The surface we are looking at is mostly helical, with a stretch of prolines, aliphatic side chains and tyrosines bordered by loops and a few charged residues. It belongs to a DUF1890 domain-containing protein from Methanobrevibacter, and a 68-residue minibinder covers it with two helices and the loop between them.

Here is the target: MKALILLGCPETPSQTPMSIYASYKLSEKGYDVTIAANPAASKLVKVSDPEKYYIQEMVDLDDCLANVQEGEYDLLLGFVHKDAAASYFVTFYQLLQTKSIALVFEKDSELLKEYTEIVSENTDAEVISVRAFHNPNPIKVNLDKVLKEL

And here is the starting binder: MSEEFKELRKYLEEILEDFIKEGISYRMFEPFLKGEEVSFEVLGEEELAKEFAKQREKHLKKFKEEQS

Here is the predicted structure of the unmutated complex.
């Protein structure tokens, strides 16, 4: 089984630790995990796990978008913290035609609602919507619940 | 800022307690904690990065001793 994790720009402290955690949890469930990220987000993940305990494969976000094919992945997990990330998630959702989970997180409640609505109005993905910025714990708690059902 | 440091330490302890209860290796702790530390650095949150680095070292030492 193959899973694709999408990262947004590294504008929130909680994204990087939770991307590594998500990669770990999906690997435990038997997924080969690929992280698609822009160079800034990719750098943070790589310096955090230099021994590659939990990072299996990383690809450039735009290169991945240009080359991804339907049926290539069995799971899409998107980290969505702004409108651009929501747009990437919707596009990958449409291209991959696979089980999809959007993890929408933002500290401002109105922005959180806006990004959540972009995803929920344009996909049938499962949506985790949490207020978070510095603290990864609300993200972890909700992600654990969704991953338990896989 | 001071209130933010208190909240940071509180949720770090909660997550680390969860990791311990779940039997997760300290090898997950290190990249997880480093990920947040470097994120604070690139966002210009130097005081939070320093505080988090201190807490990271403290908890990793404790966690290695408990899992040895």

Every structure and every change in binding that follows is computed, and none is measured. Each mutant is made from, and compared with, the best design so far, which I call the reference. Replacements are always in the binder.

We begin with L43W, in the second helix, which is predicted to be damaging. The leucine lies against the target loop of E11, T12 and P13. Tryptophan keeps those contacts, reaches target F133 and hydrogen bonds to the backbone of E11. The contacts alone do not explain the setback, and we keep the leucine.

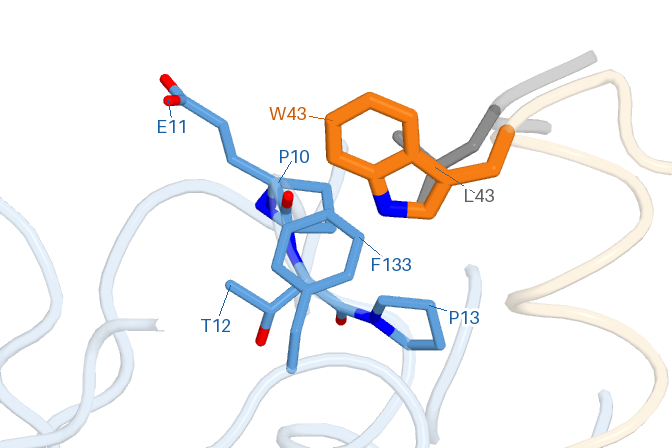
L43W beside target E11, T12, P13 and F133, with the old side chain gray, the new one orange and the target's residues blue. In every panel, a dashed line is a polar contact in that particular model; the description keeps to bonds found in a majority of the models.

S39V with F40H comes out far behind in the prediction. Both original residues touch target P13, and the phenylalanine also meets target H134. The mutant cannot be placed reliably on the target, so we have no new contacts to read, and either replacement could be responsible.

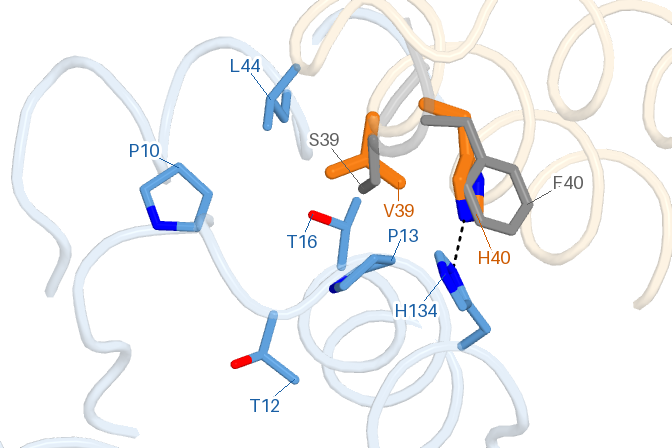
S39V and F40H with target P13, T16, L44 and H134.

L16F with V42E is predicted to be advantageous. Position 16, in the first helix, has no consistent contact with the target before or after. At 42, glutamate rests against target L44 as valine did. Elsewhere, binder Y11 gains a backbone hydrogen bond to target N137, while binder D18 loses its salt bridge to target K140. We cannot divide the credit, and both replacements enter the reference.

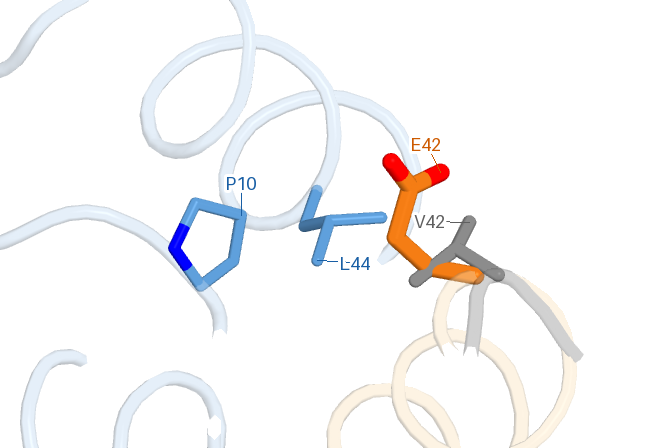
V42E near target P10 and L44.

E36I with L43F is strongly disfavored by the calculation. Residue 36 shifts from target P13 to P17, and residue 43 keeps target E11 but lets go of T12 and P13. Binder Y11 also loses its hold on target H134 and its hydrogen bond to N137. The cost may come from loosening both target loops at once.

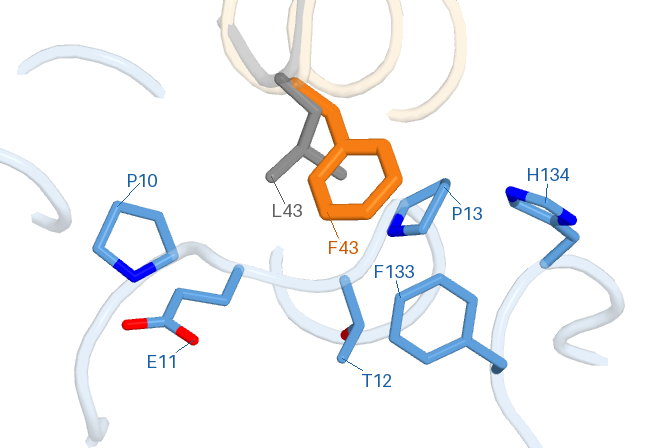
L43F beside target E11, T12, P13 and F133.

E14I with F32I is predicted to destabilize the complex considerably. Isoleucine at 14 cannot make the glutamate's hydrogen bond to target N137, and only grazes it. At 32, the ring spans target P17, M18, Y21 and P136, whereas isoleucine reaches just P17 and Y21. Binder Y11 again leaves target H134, so several losses could contribute.

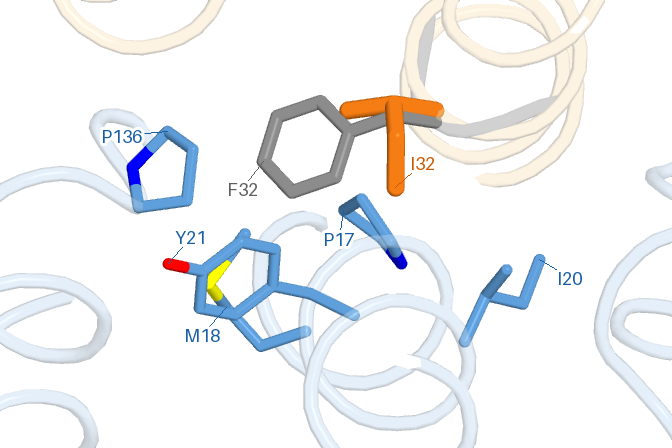
F32I among target P17, M18, Y21 and P136.

Now E14Q with I15K, which falls far behind in the prediction. In the reference, E14 hydrogen bonds to target N137 and I15 lies by target P136. The mutant has no dependable placement. A charge at the nonpolar contact of position 15 is a plausible problem, though this pair does not isolate it.

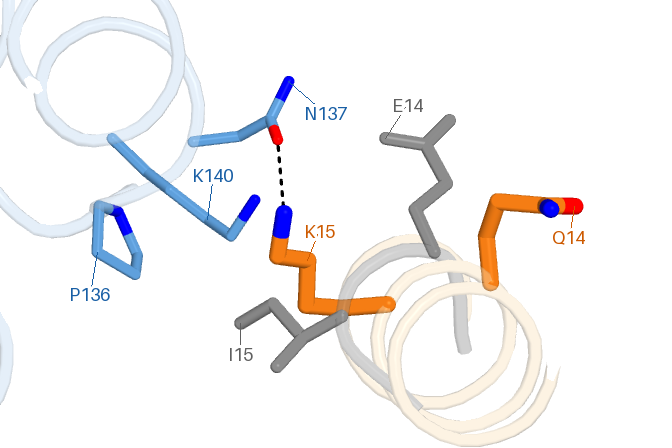
E14Q and I15K with target P136, N137 and K140.

R27S with L43I is predicted to be severely damaging. These sit at opposite ends of the second helix's contact surface, the arginine against target Y53 and the leucine against target E11 through P13. Shortening one and reshaping the other might weaken both ends, but the modelled complex is too uncertain to tell.

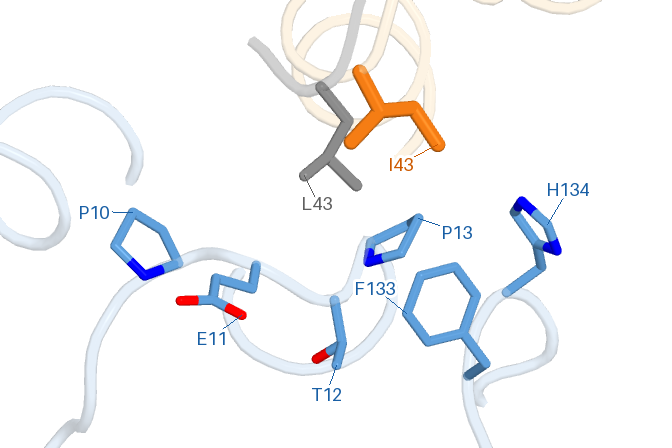
L43I beside target E11, T12, P13 and H134.

For F19I with F32R, the calculation is strongly unfavorable. Both phenylalanines touch target Y21, with F19 also against target K140 and F32 against target P17, M18 and P136. No trustworthy arrangement emerges for the mutant. My inference is that this largely nonpolar patch copes poorly with losing the rings and receiving a charge.

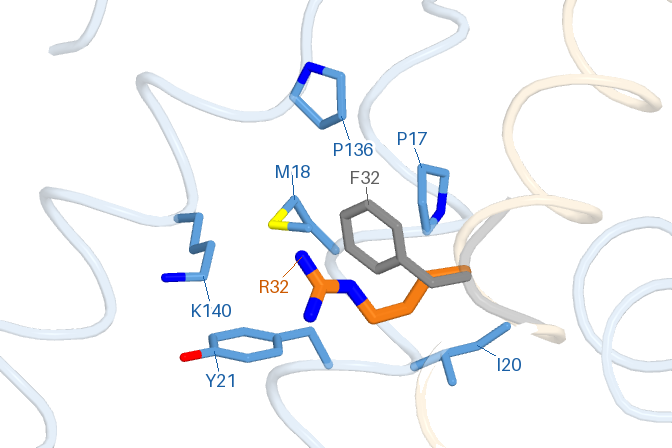
F32R among target P17, M18, Y21 and P136.

E22D with E36I comes out behind in the prediction. Aspartate at 22 preserves the salt bridge to target K140, along with the nearby like charge of target D144. Isoleucine at 36 trades target P13 for P17 and P136, and binder Y11 loses its backbone hydrogen bond to target N137. The visible changes suggest position 36, without clearing 22.

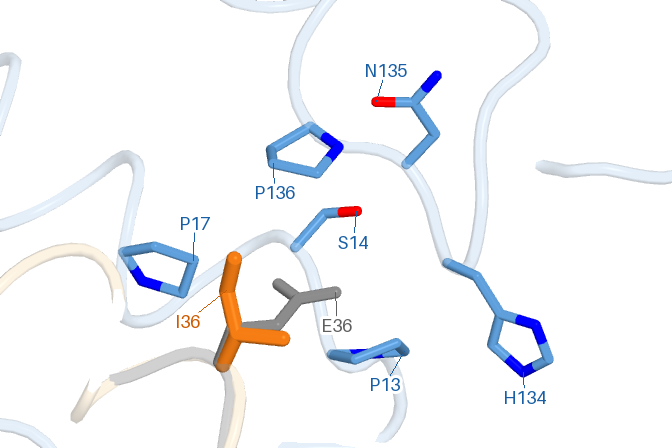
E36I with target P13, P17, H134 and P136.

E14D, on its own, is predicted to destabilize the complex. The glutamate hydrogen bonds to target N137, while aspartate makes no lasting contact with the target. The charge is the same and the side chain is one carbon shorter, so reach appears to matter here.

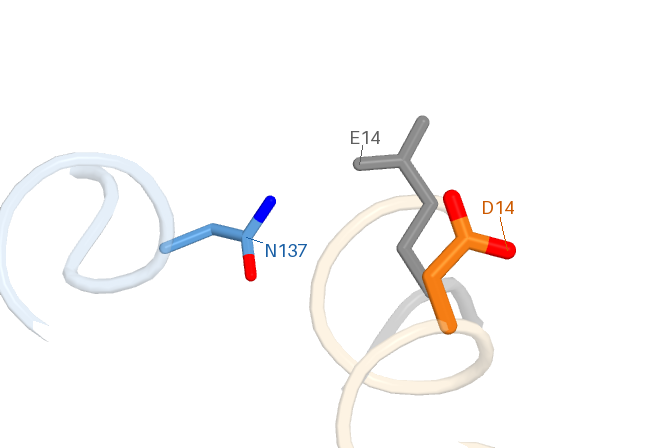
E14D and target N137.

The same shortening in the second helix, E36D, is heavily disfavored by the calculation. The side chain moves from target P13 to P17, and binder Y11 loses its contacts with target H134 and its hydrogen bond to N137. Binder D18 regains its salt bridge to target K140, evidently without compensating. Glutamate's length may help keep both helices seated.

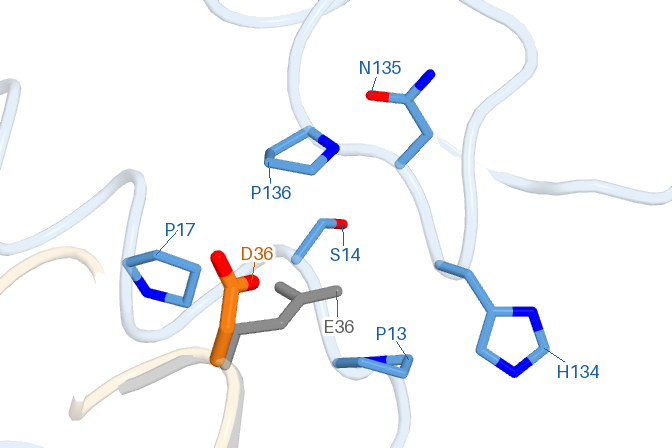
E36D with target P13, P17, H134 and P136.

G35H is predicted to be very damaging. The glycine makes a backbone hydrogen bond to target S48, so the helix comes close to the target here. With histidine, the binder finds no convincing position, probably because there is too little room for a ring.

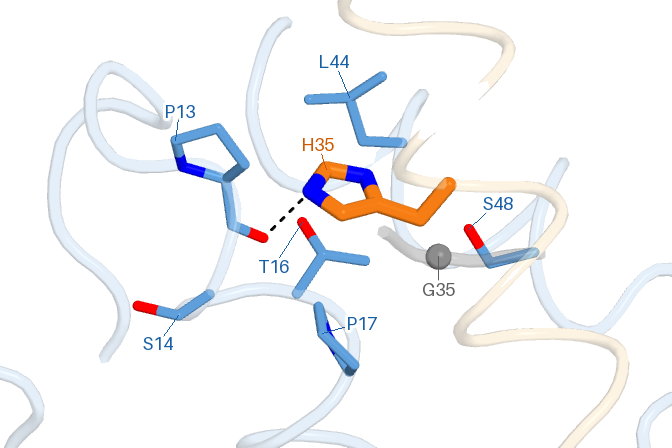
G35H among target T16, P17, L44 and S48.

I24L, in the binder's connecting loop, lands far behind in the prediction. The isoleucine leans on the target's Y24, and with leucine the binding arrangement becomes uncertain. These side chains differ only in branching, so shape may matter, but the contacts do not account for so large an effect.

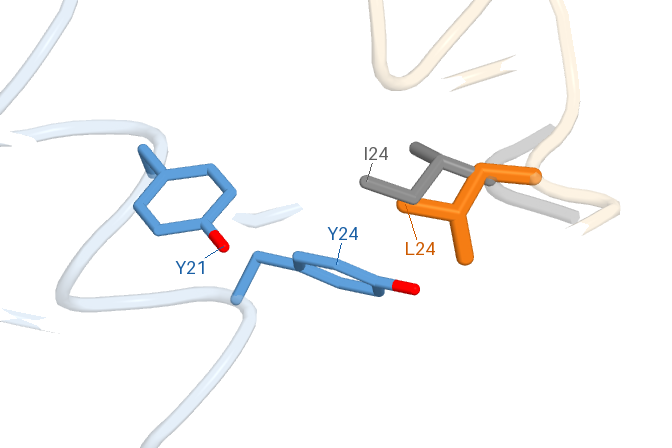
I24L laid onto the earlier design's pose, beside target Y21 and Y24.

M28Q is predicted to destabilize the complex greatly. Methionine sits among target I20, Y21, Y24 and Y54, with a backbone hydrogen bond to Y54. The mutant cannot be positioned with any assurance. Glutamine is similar in length, which suggests that its polar amide is what suits this hydrophobic site poorly.

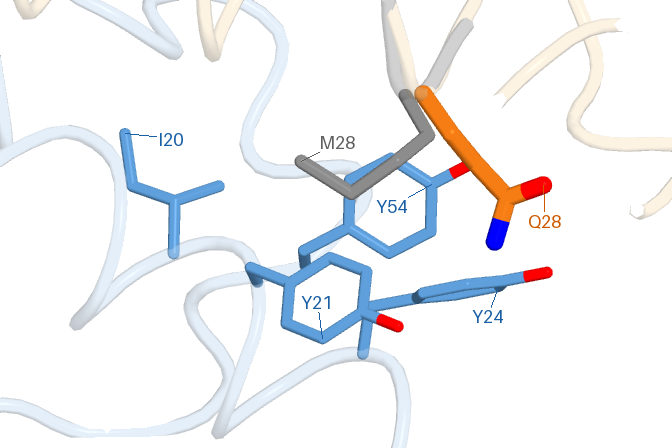
M28Q laid onto the earlier design's pose, among target I20, Y21, Y24 and Y54.

At the same position, M28L comes out ahead in the prediction. Leucine touches the same target residues, although the backbone hydrogen bond to Y54 goes. So do binder Y11's hydrogen bond to target H134, binder I24's contact with target Y24 and binder P31's with target Y54. The contacts therefore do not explain the gain; perhaps a less flexible hydrophobic side chain costs less to hold in place. L28 joins the reference.

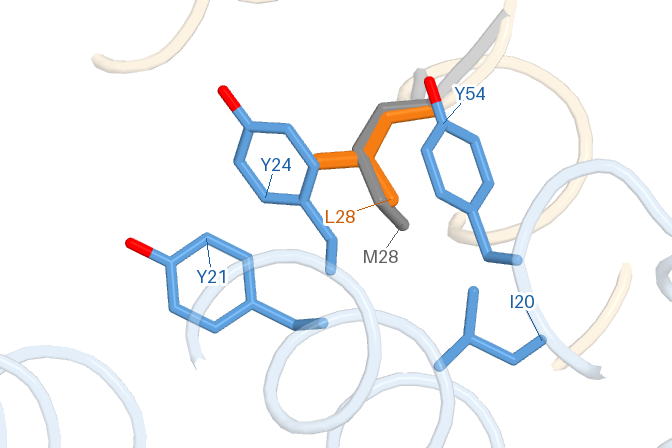
M28L among target I20, Y21, Y24 and Y54.

Y11W with E36Y is disfavored by the calculation. Tryptophan keeps target H134, N135 and N137 but loses P136. Tyrosine at 36 adds target S14 and P136 to P13 and P17, and hydrogen bonds to the backbone of H134. Meanwhile, binder S39 loses a hydrogen bond to target T16. The larger rings may gain their contacts at the expense of the surrounding fit.

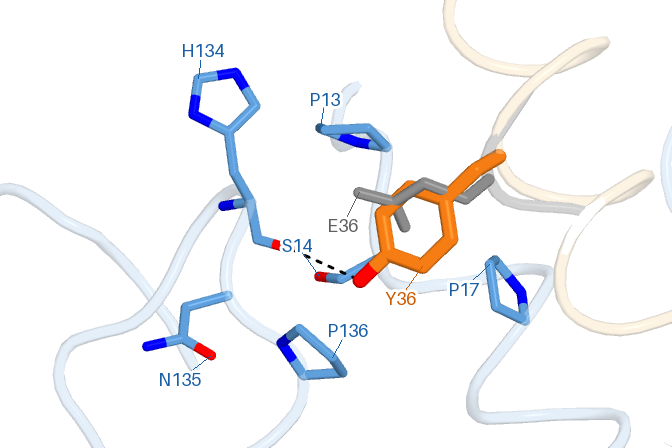
E36Y with target P13, S14, P17, H134 and P136.

S39D is predicted to be highly damaging. The serine sits against target P13 and hydrogen bonds to T16, and the aspartate mutant yields no reliable complex. A larger, charged group that must shed its water is probably a poor match for this close contact.

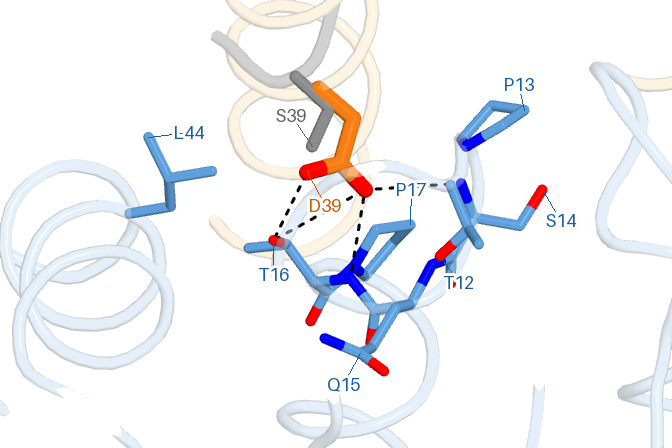
S39D near target P13, T16, P17 and L44.

L28F comes out a long way behind in the prediction. Like leucine, the ring touches target I20, Y21, Y24 and Y54, and it even restores the backbone hydrogen bond to Y54. Binder I24 and P31 recover their lost contacts, while binder R27 loses target Y54. That hardly explains the size of the drop, though the ring may be too bulky to sit comfortably.

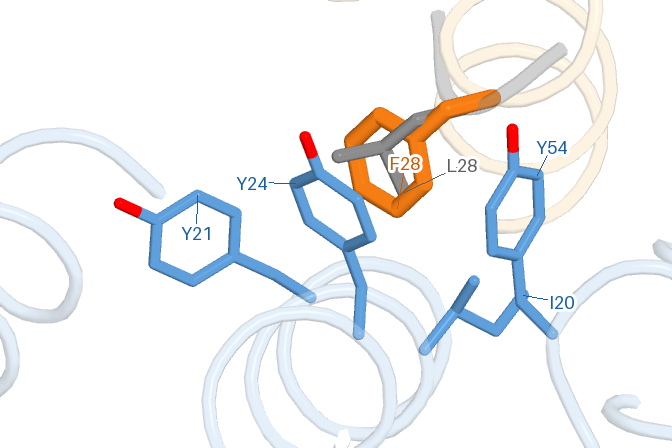
L28F among target I20, Y21, Y24 and Y54.

P31V with G35A is predicted to stabilize the complex. Valine keeps target I20 and D49 and adds Y54. Alanine gives up the backbone hydrogen bond to target S48 and settles against T16 and P17. Binder S25 and L28 now hydrogen bond to target Y54, and binder E42 forms a salt bridge with target K43. In exchange, L28 leaves target I20 and Y21, and binder K34 leaves target S48. Replacing proline and glycine may also steady the helix. Neither replacement can be credited alone, and both are kept.

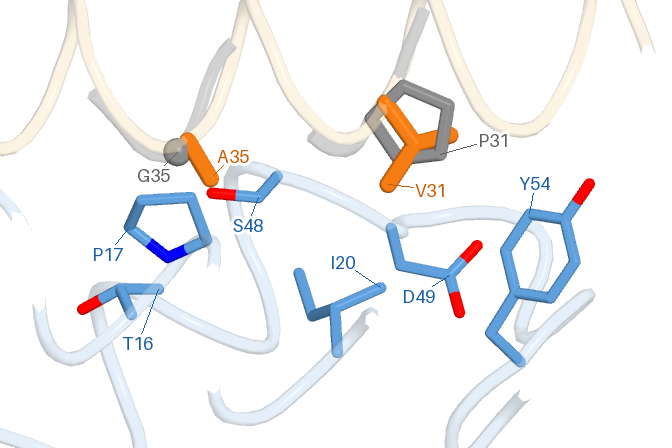
P31V and G35A with target T16, P17, I20, S48, D49 and Y54.

That mutant is the best design overall. It carries L16F, M28L, P31V, G35A and V42E, and it comes out far ahead of the start in the prediction, with a confidently modelled interface.

Here is its sequence: MSEEFKELRKYLEEIFEDFIKEGISYRLFEVFLKAEEVSFEELGEEELAKEFAKQREKHLKKFKEEQS

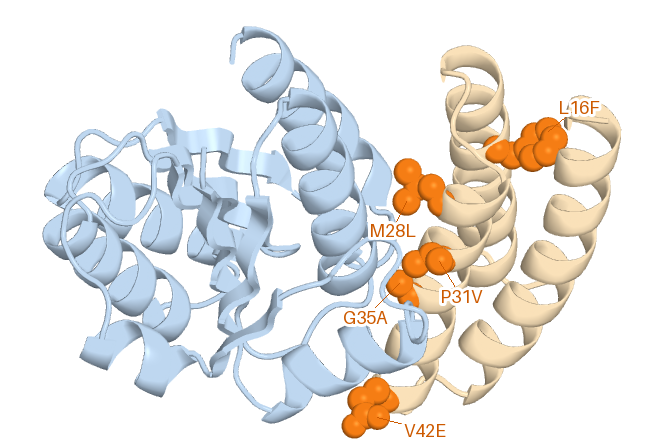
The whole final complex, with the target pale blue, the binder pale orange and the side chains that differ from the start as orange spheres.

So what does this target want from a binder? The predictions favor a hydrophobic center with closely matched sizes. At binder position 28, facing target Y24 and Y54, leucine is preferred to methionine, and both are much preferred to glutamine or phenylalanine. Valine at 31 and alanine at 35 are favored together, and the loop does best with isoleucine at 24. The best design also keeps binder F19 and F32 around target Y21, and binder Y11 and F40 at target H134, although these were only ever replaced in pairs.

Around that center, the predictions favor full-length glutamates at binder 14 and 36, reaching target N137 and P13 respectively, a small serine at 39, and leucine at 43 against the target's E11 to P13 loop. Acidic side chains at binder 22 and 42 meet target K140 and K43, though their separate worth is untested.

The things to avoid, by these predictions, are polar or charged groups in the hydrophobic center, an acid at 39, shortened glutamates at 14 and 36, and rings at 28, 35 or 43. Extra contacts are no guarantee on this surface, where bulkier mutants repeatedly touch more of the target and are still predicted to bind less well.